# Reshaping a nanobody against a DUF3658 domain

An aspartate sits on a helix of our target, a DUF3658 domain-containing protein from Bacillales, with a tyrosine and several basic residues in the same site. The binder is a nanobody, numbered sequentially rather than by an antibody scheme.

Target: MQAVNENYYDDLIVRTAHKLHAKQKEKEFIKSGRIIGDVYGQIDTSVGDAFLEYRLRSLVYEGVFEIKGIPKGMRYYSVKLK

Starting nanobody: QVQLVESGGGLVQAGDSLRLSCAASGRTISGDTMGWFRQALGKEREFVAVISSSDGDTYYTDSVKGRFTISRDNAKNTVYLQMNSLKPEDTAVYYCARTKPFYDDDDYTASWVKYWGQGTQVTVSS

Co-folded model of the target and the binder:
């Protein structure tokens, strides 16, 4: 397994969210699991989806995403780029 | 570099139970969404069950709901499938897999799978 910085995938998460928003007629909340699932589909590395979700929650904390719902697990909240 | 090895398959009669195990090596799977798929002779691999990486939630294909239970033991780096009330229609090779994150009762297909196990045969006779 290649060692990477903690935030290595953050840009991909944000770019993936941009692509999903671009498909919406009106910018709306996207299920967190959909963003993480699409990122999962784009990467060959073996980082886990729990790690990717941790990074998404960190981006919410940093103010990159708005949140709707309770971040108990990927099926319980949605996010929207600010 | 992850390797998944299934075990516990066999020949049983309708109504019997079996417990499948999937031992993982090369990677800790506690942070992964893991699932079971099956492939009957002449058919495509189909989704059976999934267990979430983060909250332990589970989702099952309709034909196994109430009969099959997916679980994991992170200390043993192992995923299980408890199969009760087996039917001839359950006859298949069962595969352990790493699959997409569970976020809804959604369509799971083989195209989402990053890592497959070798498979274990389950044969249910009438």
């Amino acid at each position: 397994m290649q060692a990477v910085n903690e935030n290595y995938y953050d840009d991909l998460i944000v770019r993936t969210a941009h692509k999903l928003h671009a498909k919406q007629k009106e910018k709306e909340f996207i299920k967190s699991g959909r963003i993480i699932g699409d990122v999962y589909g784009q990467i060959d590395t073996s980082v886990g989806d729990a790690f990717l979700e941790y990074r998404l929650r960190s981006l919410v904390y940093e103010g990159v995403f708005e949140i709707k719902g309770i971040p108990k697990g990927m099926r319980y909240y949605s996010v929207k780029l600010k | 570099q992850v390797q998944l090895v299934e075990s516990g398959g066999g020949l049983v009669q309708a109504g019997d139970s079996l417990r499948l195990s999937c031992a993982a090596s090369g990677r800790t799977i506690s942070g992964d969404t893991m699932g079971w798929f099956r492939q009957a002779l002449g058919k495509e691999r189909e989704f059976v069950a999934v267990i979430s990486s983060s909250d332990g939630d589970t989702y099952y294909t309709d034909s196994v709901k109430g009969r099959f239970t997916i679980s994991r033991d992170n200390a043993k780096n192992t995923v299980y499938l408890q199969m009760n009330s087996l039917k001839p229609e359950d006859t298949a090779v069962y595969y352990c897999a790493r699959t997409k994150p569970f976020y809804d009762d959604d369509d799971y297909t083989a195209s989402w799978v990053k890592y497959w196990g070798q498979g274990t045969q389950v044969t249910v006779s009438s």

All structures and binding outcomes here are computed, not measured. Each candidate is made from the reference, the best design so far, and compared with it. The binder's three recognition loops are called CDR1, CDR2 and CDR3.

## T to P at position 33, F to L at position 102

T33 in CDR1 hydrogen-bonds to target D49 through both backbone and side chain, while F102 in CDR3 rests against target R75. Binding-wise, this candidate is predicted to be impaired, and the reference stays. No reliable pose emerges. Proline lacks both a backbone NH and a hydroxyl, which may matter, though leucine could also contribute.

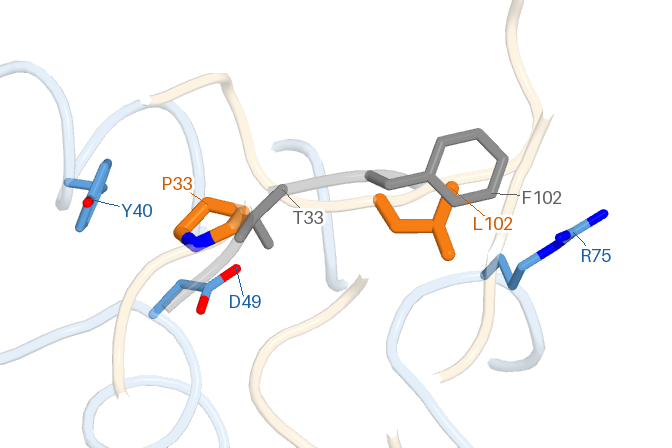
T to P at position 33 and F to L at position 102, with old side chains gray, new ones orange and target Y40, D49 and R75 blue. The close-ups each come from a single predicted structure, whose polar contacts are dashed; only those that persist from model to model count as bonds in the text.

## T to N at position 33, R to M at position 98

Besides T33, this candidate changes R98 in CDR3, which lies against target Y40 and hydrogen-bonds to the V47 backbone. In silico, the pair should lower affinity, so it is dropped. The pose is again uncertain. Asparagine may not match threonine's geometry, and methionine cannot donate arginine's hydrogen bond.

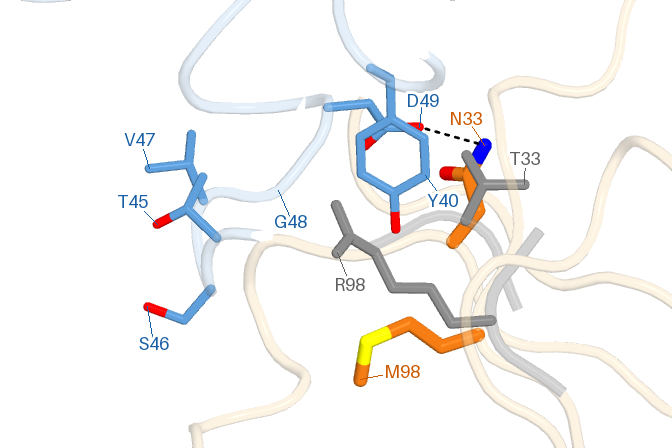
T to N at position 33 and R to M at position 98, near target Y40, V47 and D49.

## D to H at position 32

D32 in CDR1 only grazes target G48 and D49. Under this replacement, predicted binding is better, and the candidate becomes the reference.

H32 hydrogen-bonds to target Y40 and packs against Y40 and G48. The ring probably fills space better while removing a negative charge beside target D49. The gain comes even though binder D57 loses its salt bridge to R75 and binder R98 its packing against Y40.

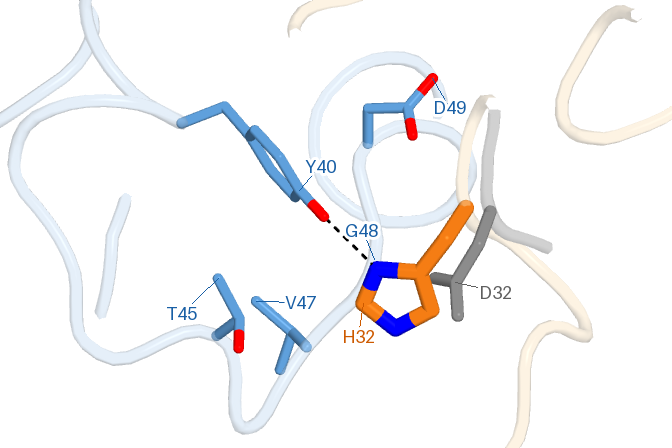
D to H at position 32, near target Y40, G48 and D49.

## T to S at position 58

T58 in CDR2 brushes target R75. The binder bearing serine is predicted to perform about like the reference, which stays. S58 makes no lasting contact, while binder Y59 and D104 settle against R75. The lost methyl group seems to matter little.

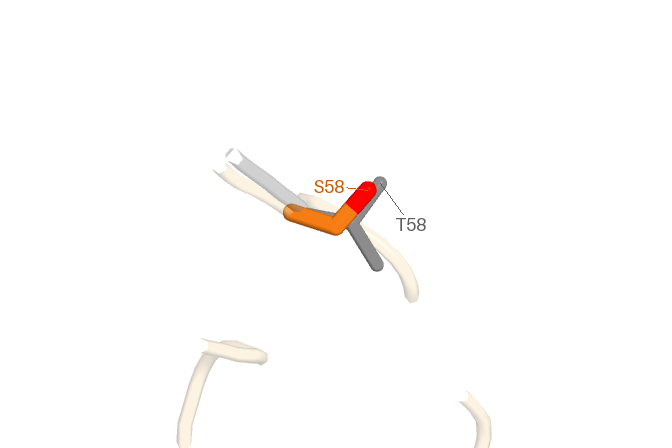
T to S at position 58, with no target residue close enough to draw.

## S to V at position 53, Y to R at position 103, D to L at position 105

S53 in CDR2 hydrogen-bonds to target D49 and touches A50. In CDR3, Y103 covers target G33 and R34, and D105 forms a salt bridge with target K31. The computed outcome is a binder likely far looser than the reference, and it is discarded.

No trustworthy pose remains. Losing a hydroxyl, losing an acid and adding positive charge near basic residues are all plausible causes.

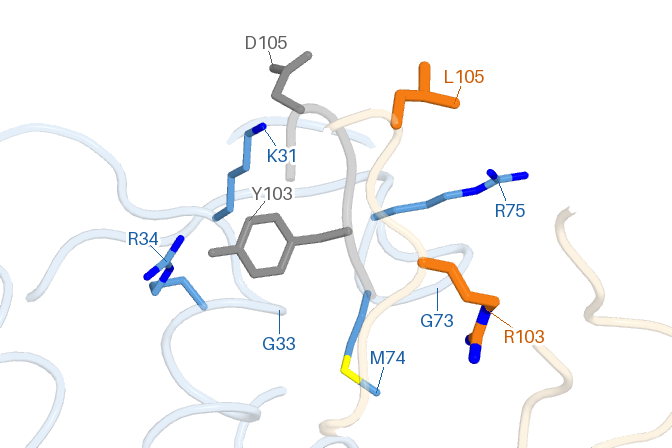
Y to R at position 103 and D to L at position 105, near target K31, G33 and R34.

## Y to I at position 103, T to G at position 109

Y103 lies against target G33 and R34, whereas T109, also in CDR3, has no stable contact. The bottom line is improved predicted binding, and both replacements enter the reference. I103 touches the same two residues and G109 touches none, so the contacts do not explain the gain.

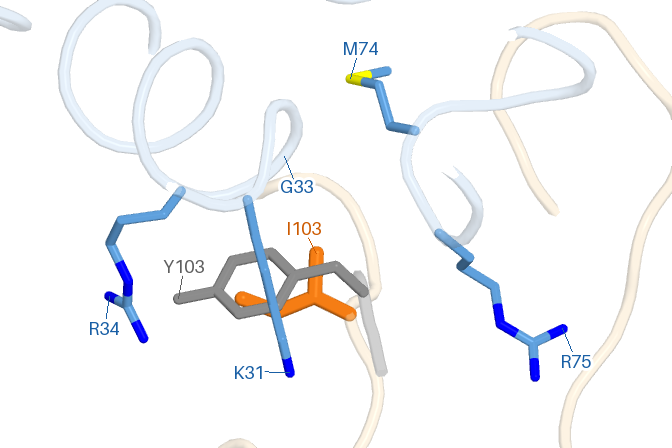
Y to I at position 103, near target G33 and R34.

## R to H at position 98, D to N at position 106

R98 now just skims target Y40 and T45, and D106 in CDR3 has no steady partner. For binding, this candidate is modelled as impaired and is set aside. H98 gains a hydrogen bond to Y40, and binder D104 switches its salt bridge from target R75 to K31. A new hydrogen bond evidently guarantees nothing, and the cause of the decline is unclear.

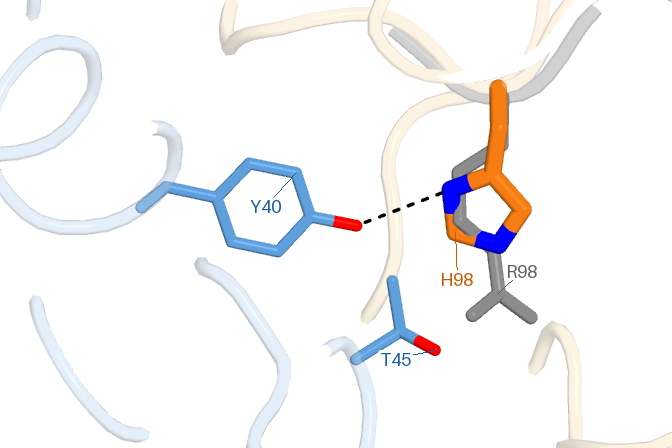
R to H at position 98, near target Y40 and T45.

## P to R at position 101, D to P at position 104

In CDR3, P101 nestles against target I36, G37, D49 and M74, and D104 pairs with target R75. In silico, these replacements should lower affinity sharply, and neither is kept.

R101 bridges to target D38 but retains only G37 of the old contacts. P104 has no partner, and binder K114 loses its bond to the target G41 backbone. Lost packing and a lost charge pair may both contribute.

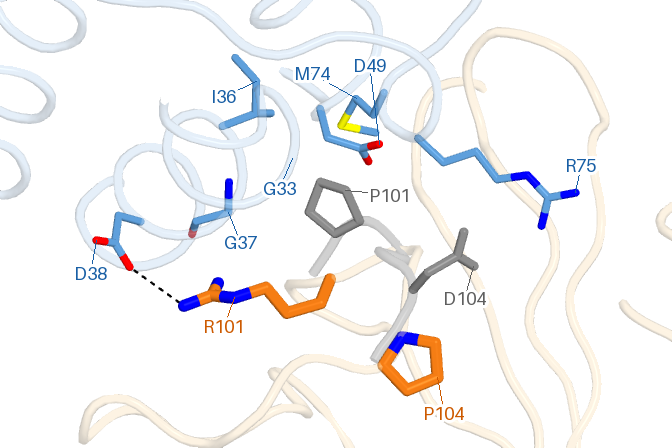
P to R at position 101 and D to P at position 104, near target G37, D38, M74 and R75.

## D to A at position 55, D to S at position 106, K to D at position 114

D55 in CDR2 grazes target K72 and G73, and D106 is free. K114 in CDR3 hydrogen-bonds to the target backbone at Y40, G41 and I43 and leans on Y40 and T45. Under these replacements, predicted binding is worse, so the reference holds.

A55 and S106 make no steady contact, and D114 reaches only Y40. Aspartate cannot donate to backbone carbonyls as lysine can, a loss that binder R98's new bonds to Y40 and T45 may not repay.

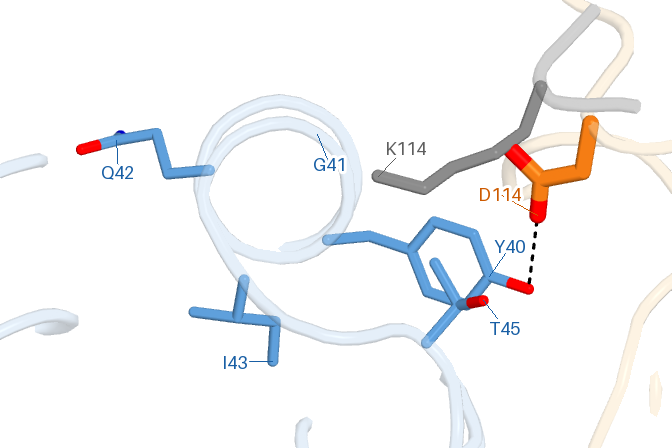
K to D at position 114, near target Y40, G41, I43 and T45.

## T to N at position 33, P to W at position 101, I to R at position 103

T33 holds target D49, P101 sits against I36, G37, D49 and M74, and I103 covers G33 and R34. The binder bearing all three replacements is predicted to underperform the reference badly and is dropped. Without a dependable pose, we can only suspect a disturbed D49 contact, crowding by tryptophan or repulsion from arginine.

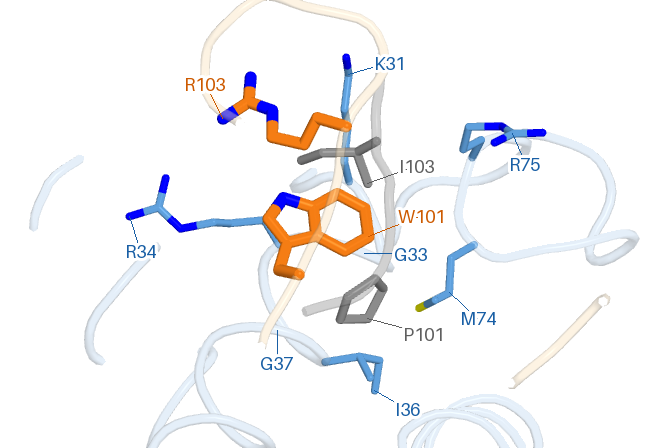
P to W at position 101 and I to R at position 103, near target R34, G37 and M74.

## R to E at position 27, W to F at position 112

R27 in CDR1 hydrogen-bonds to the target T45 backbone, while W112 in CDR3 no longer has a steady contact. The computed outcome is a binder likely tighter than the reference, and it takes over.

E27 packs against target S46, and F112 stays out of contact. Binder H32 gains a bond to the S46 backbone, and binder R98 one to Y40. The loops may be seating better, though neither replacement can be credited alone.

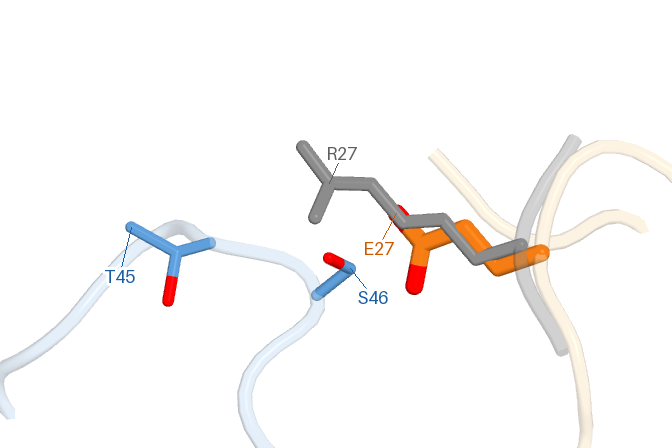
R to E at position 27, near target T45 and S46.

## P to R at position 101

P101 still packs against target I36, G37, D49 and M74. The bottom line is much poorer predicted binding, so proline stays.

R101 touches G37 and bridges to target D38 but brings its charge close to target R34, which loses a salt bridge with binder D106. This replacement is harmful by itself, probably because one ion pair cannot offset repulsion and the loss of a compact, rigid fit.

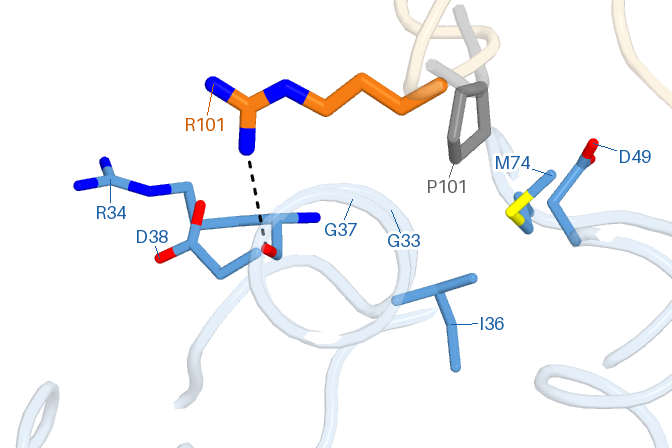
P to R at position 101, near target R34, G37 and D38.

## E to R at position 27, I to Y at position 103, Y to I at position 115

E27 touches target S46, I103 touches target K31 and G33, and Y115 at the end of CDR3 hydrogen-bonds to target D44. Binding-wise, the prediction is an impaired candidate, which is not kept.

Y103 packs against G33 and R34 and hydrogen-bonds to R34. However, R27 finds no partner, I115 merely brushes target T45, and the bonds from binder H32 to S46 and binder R98 to Y40 vanish. These losses may outweigh what tyrosine adds.

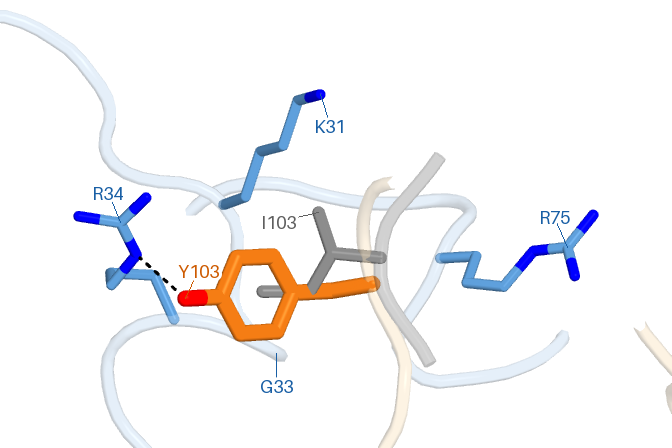
I to Y at position 103, near target K31, G33 and R34.

## G to D at position 56, I to Y at position 103, D to E at position 105

I103 lies against target K31 and G33. Neither G56 in CDR2 nor D105 has a steady contact. In silico, this set should raise affinity, and it becomes the reference.

Y103 spans K31, G33 and R34, while D56 and E105 remain unpaired. Binder D104 switches from target R75 to K31, and binder D106 lets go of R34. Broader packing or added negative charge near a basic surface may help, but tyrosine's mixed history cautions against crediting it alone.

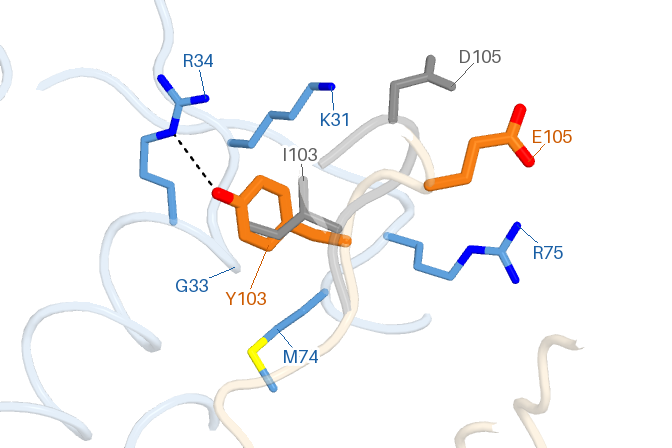
I to Y at position 103 and D to E at position 105, near target K31, G33 and R34.

## D to E at position 57, D to A at position 104

D57 in CDR2 forms a salt bridge with target R75, and D104 one with target K31. Under these replacements, modelled binding is worse, and both aspartates stay. E57 keeps its bridge and adds a hydrogen bond and packing with target Y76, whereas A104 scarcely reaches K31. The missing charge pair is the likelier cause.

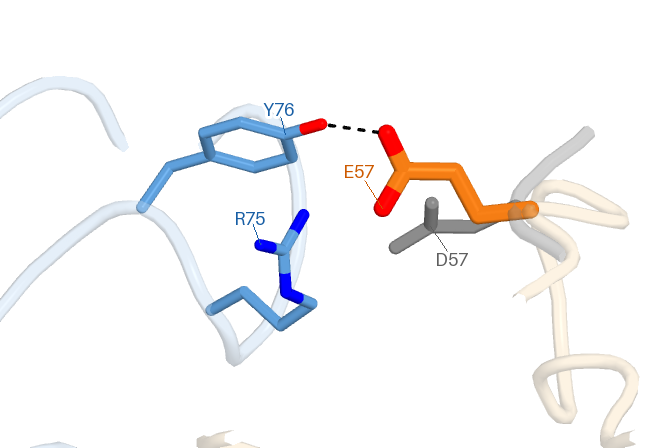
D to E at position 57, near target R75 and Y76.

## T to I at position 33, Y to W at position 103

T33 bonds to target D49, and Y103 covers target K31, G33 and R34. The binder bearing this pair is predicted to fall far short of the reference and is discarded. No credible pose is found. Isoleucine keeps threonine's branched shape without its hydroxyl, and tryptophan may be too bulky.

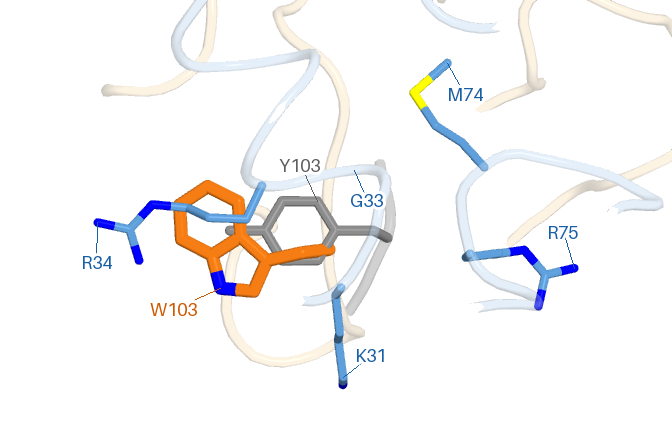
Y to W at position 103, near target K31, G33 and R34.

## H to Q at position 32, S to G at position 53

H32 packs against target Y40 and G48 and hydrogen-bonds to Y40 and the S46 backbone. S53 bonds to target D49 and touches A50. The computed outcome is a binder likely much looser than the reference, which stands. The pose is unresolved, but losing either the ring or the hydroxyl could explain the drop.

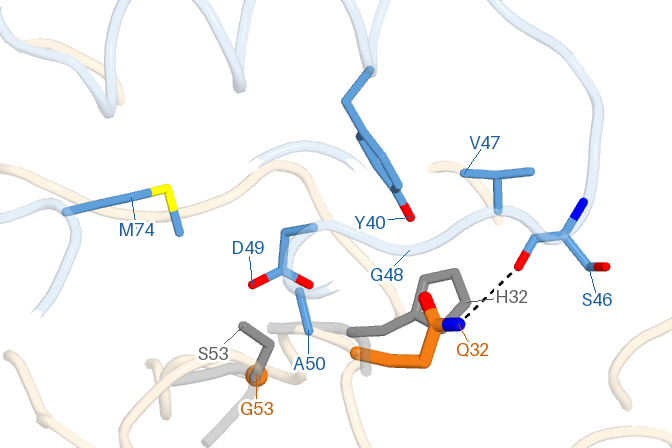
H to Q at position 32 and S to G at position 53, near target Y40, S46, D49 and A50.

## The resulting design

The best design is the candidate that introduces D56 and E105. It also carries E27, H32, G109 and F112, with the original tyrosine restored at position 103. It is predicted to bind far better than the start, with a confidently modelled interface.

Final nanobody: QVQLVESGGGLVQAGDSLRLSCAASGETISGHTMGWFRQALGKEREFVAVISSSDDDTYYTDSVKGRFTISRDNAKNTVYLQMNSLKPEDTAVYYCARTKPFYDEDDYGASFVKYWGQGTQVTVSS

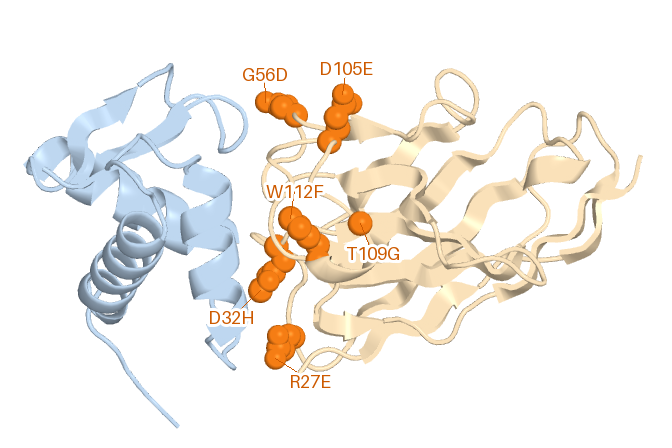
The final complex, with the target pale blue, the binder pale orange and side chains that differ from the start as orange spheres.

## What the target asks of a binder

The predictions favor surrounding target D49 with hydrogen bonds, from the backbone of binder G31 and T33 and the small hydroxyl side chains of T33 and S53. Every candidate replacing T33 or S53 fares worse, though always alongside other changes.

Around target Y40, they favor histidine at binder position 32, the one gain traced to a single replacement, and lysine at 114 to reach the nearby backbone. Against target G37 and M74, they favor compact proline at 101. Tyrosine or isoleucine at 103 can cover target G33 and R34. The basic target residues suit binder acids, with D57 facing R75 and D104 facing K31, while binder F102 rests on R75.

The clearest thing to avoid is arginine at 101. On evidence from combined replacements, the predictions also disfavor tryptophan at 101, arginine or tryptophan at 103, an acid at 114, and removing the charge at 104.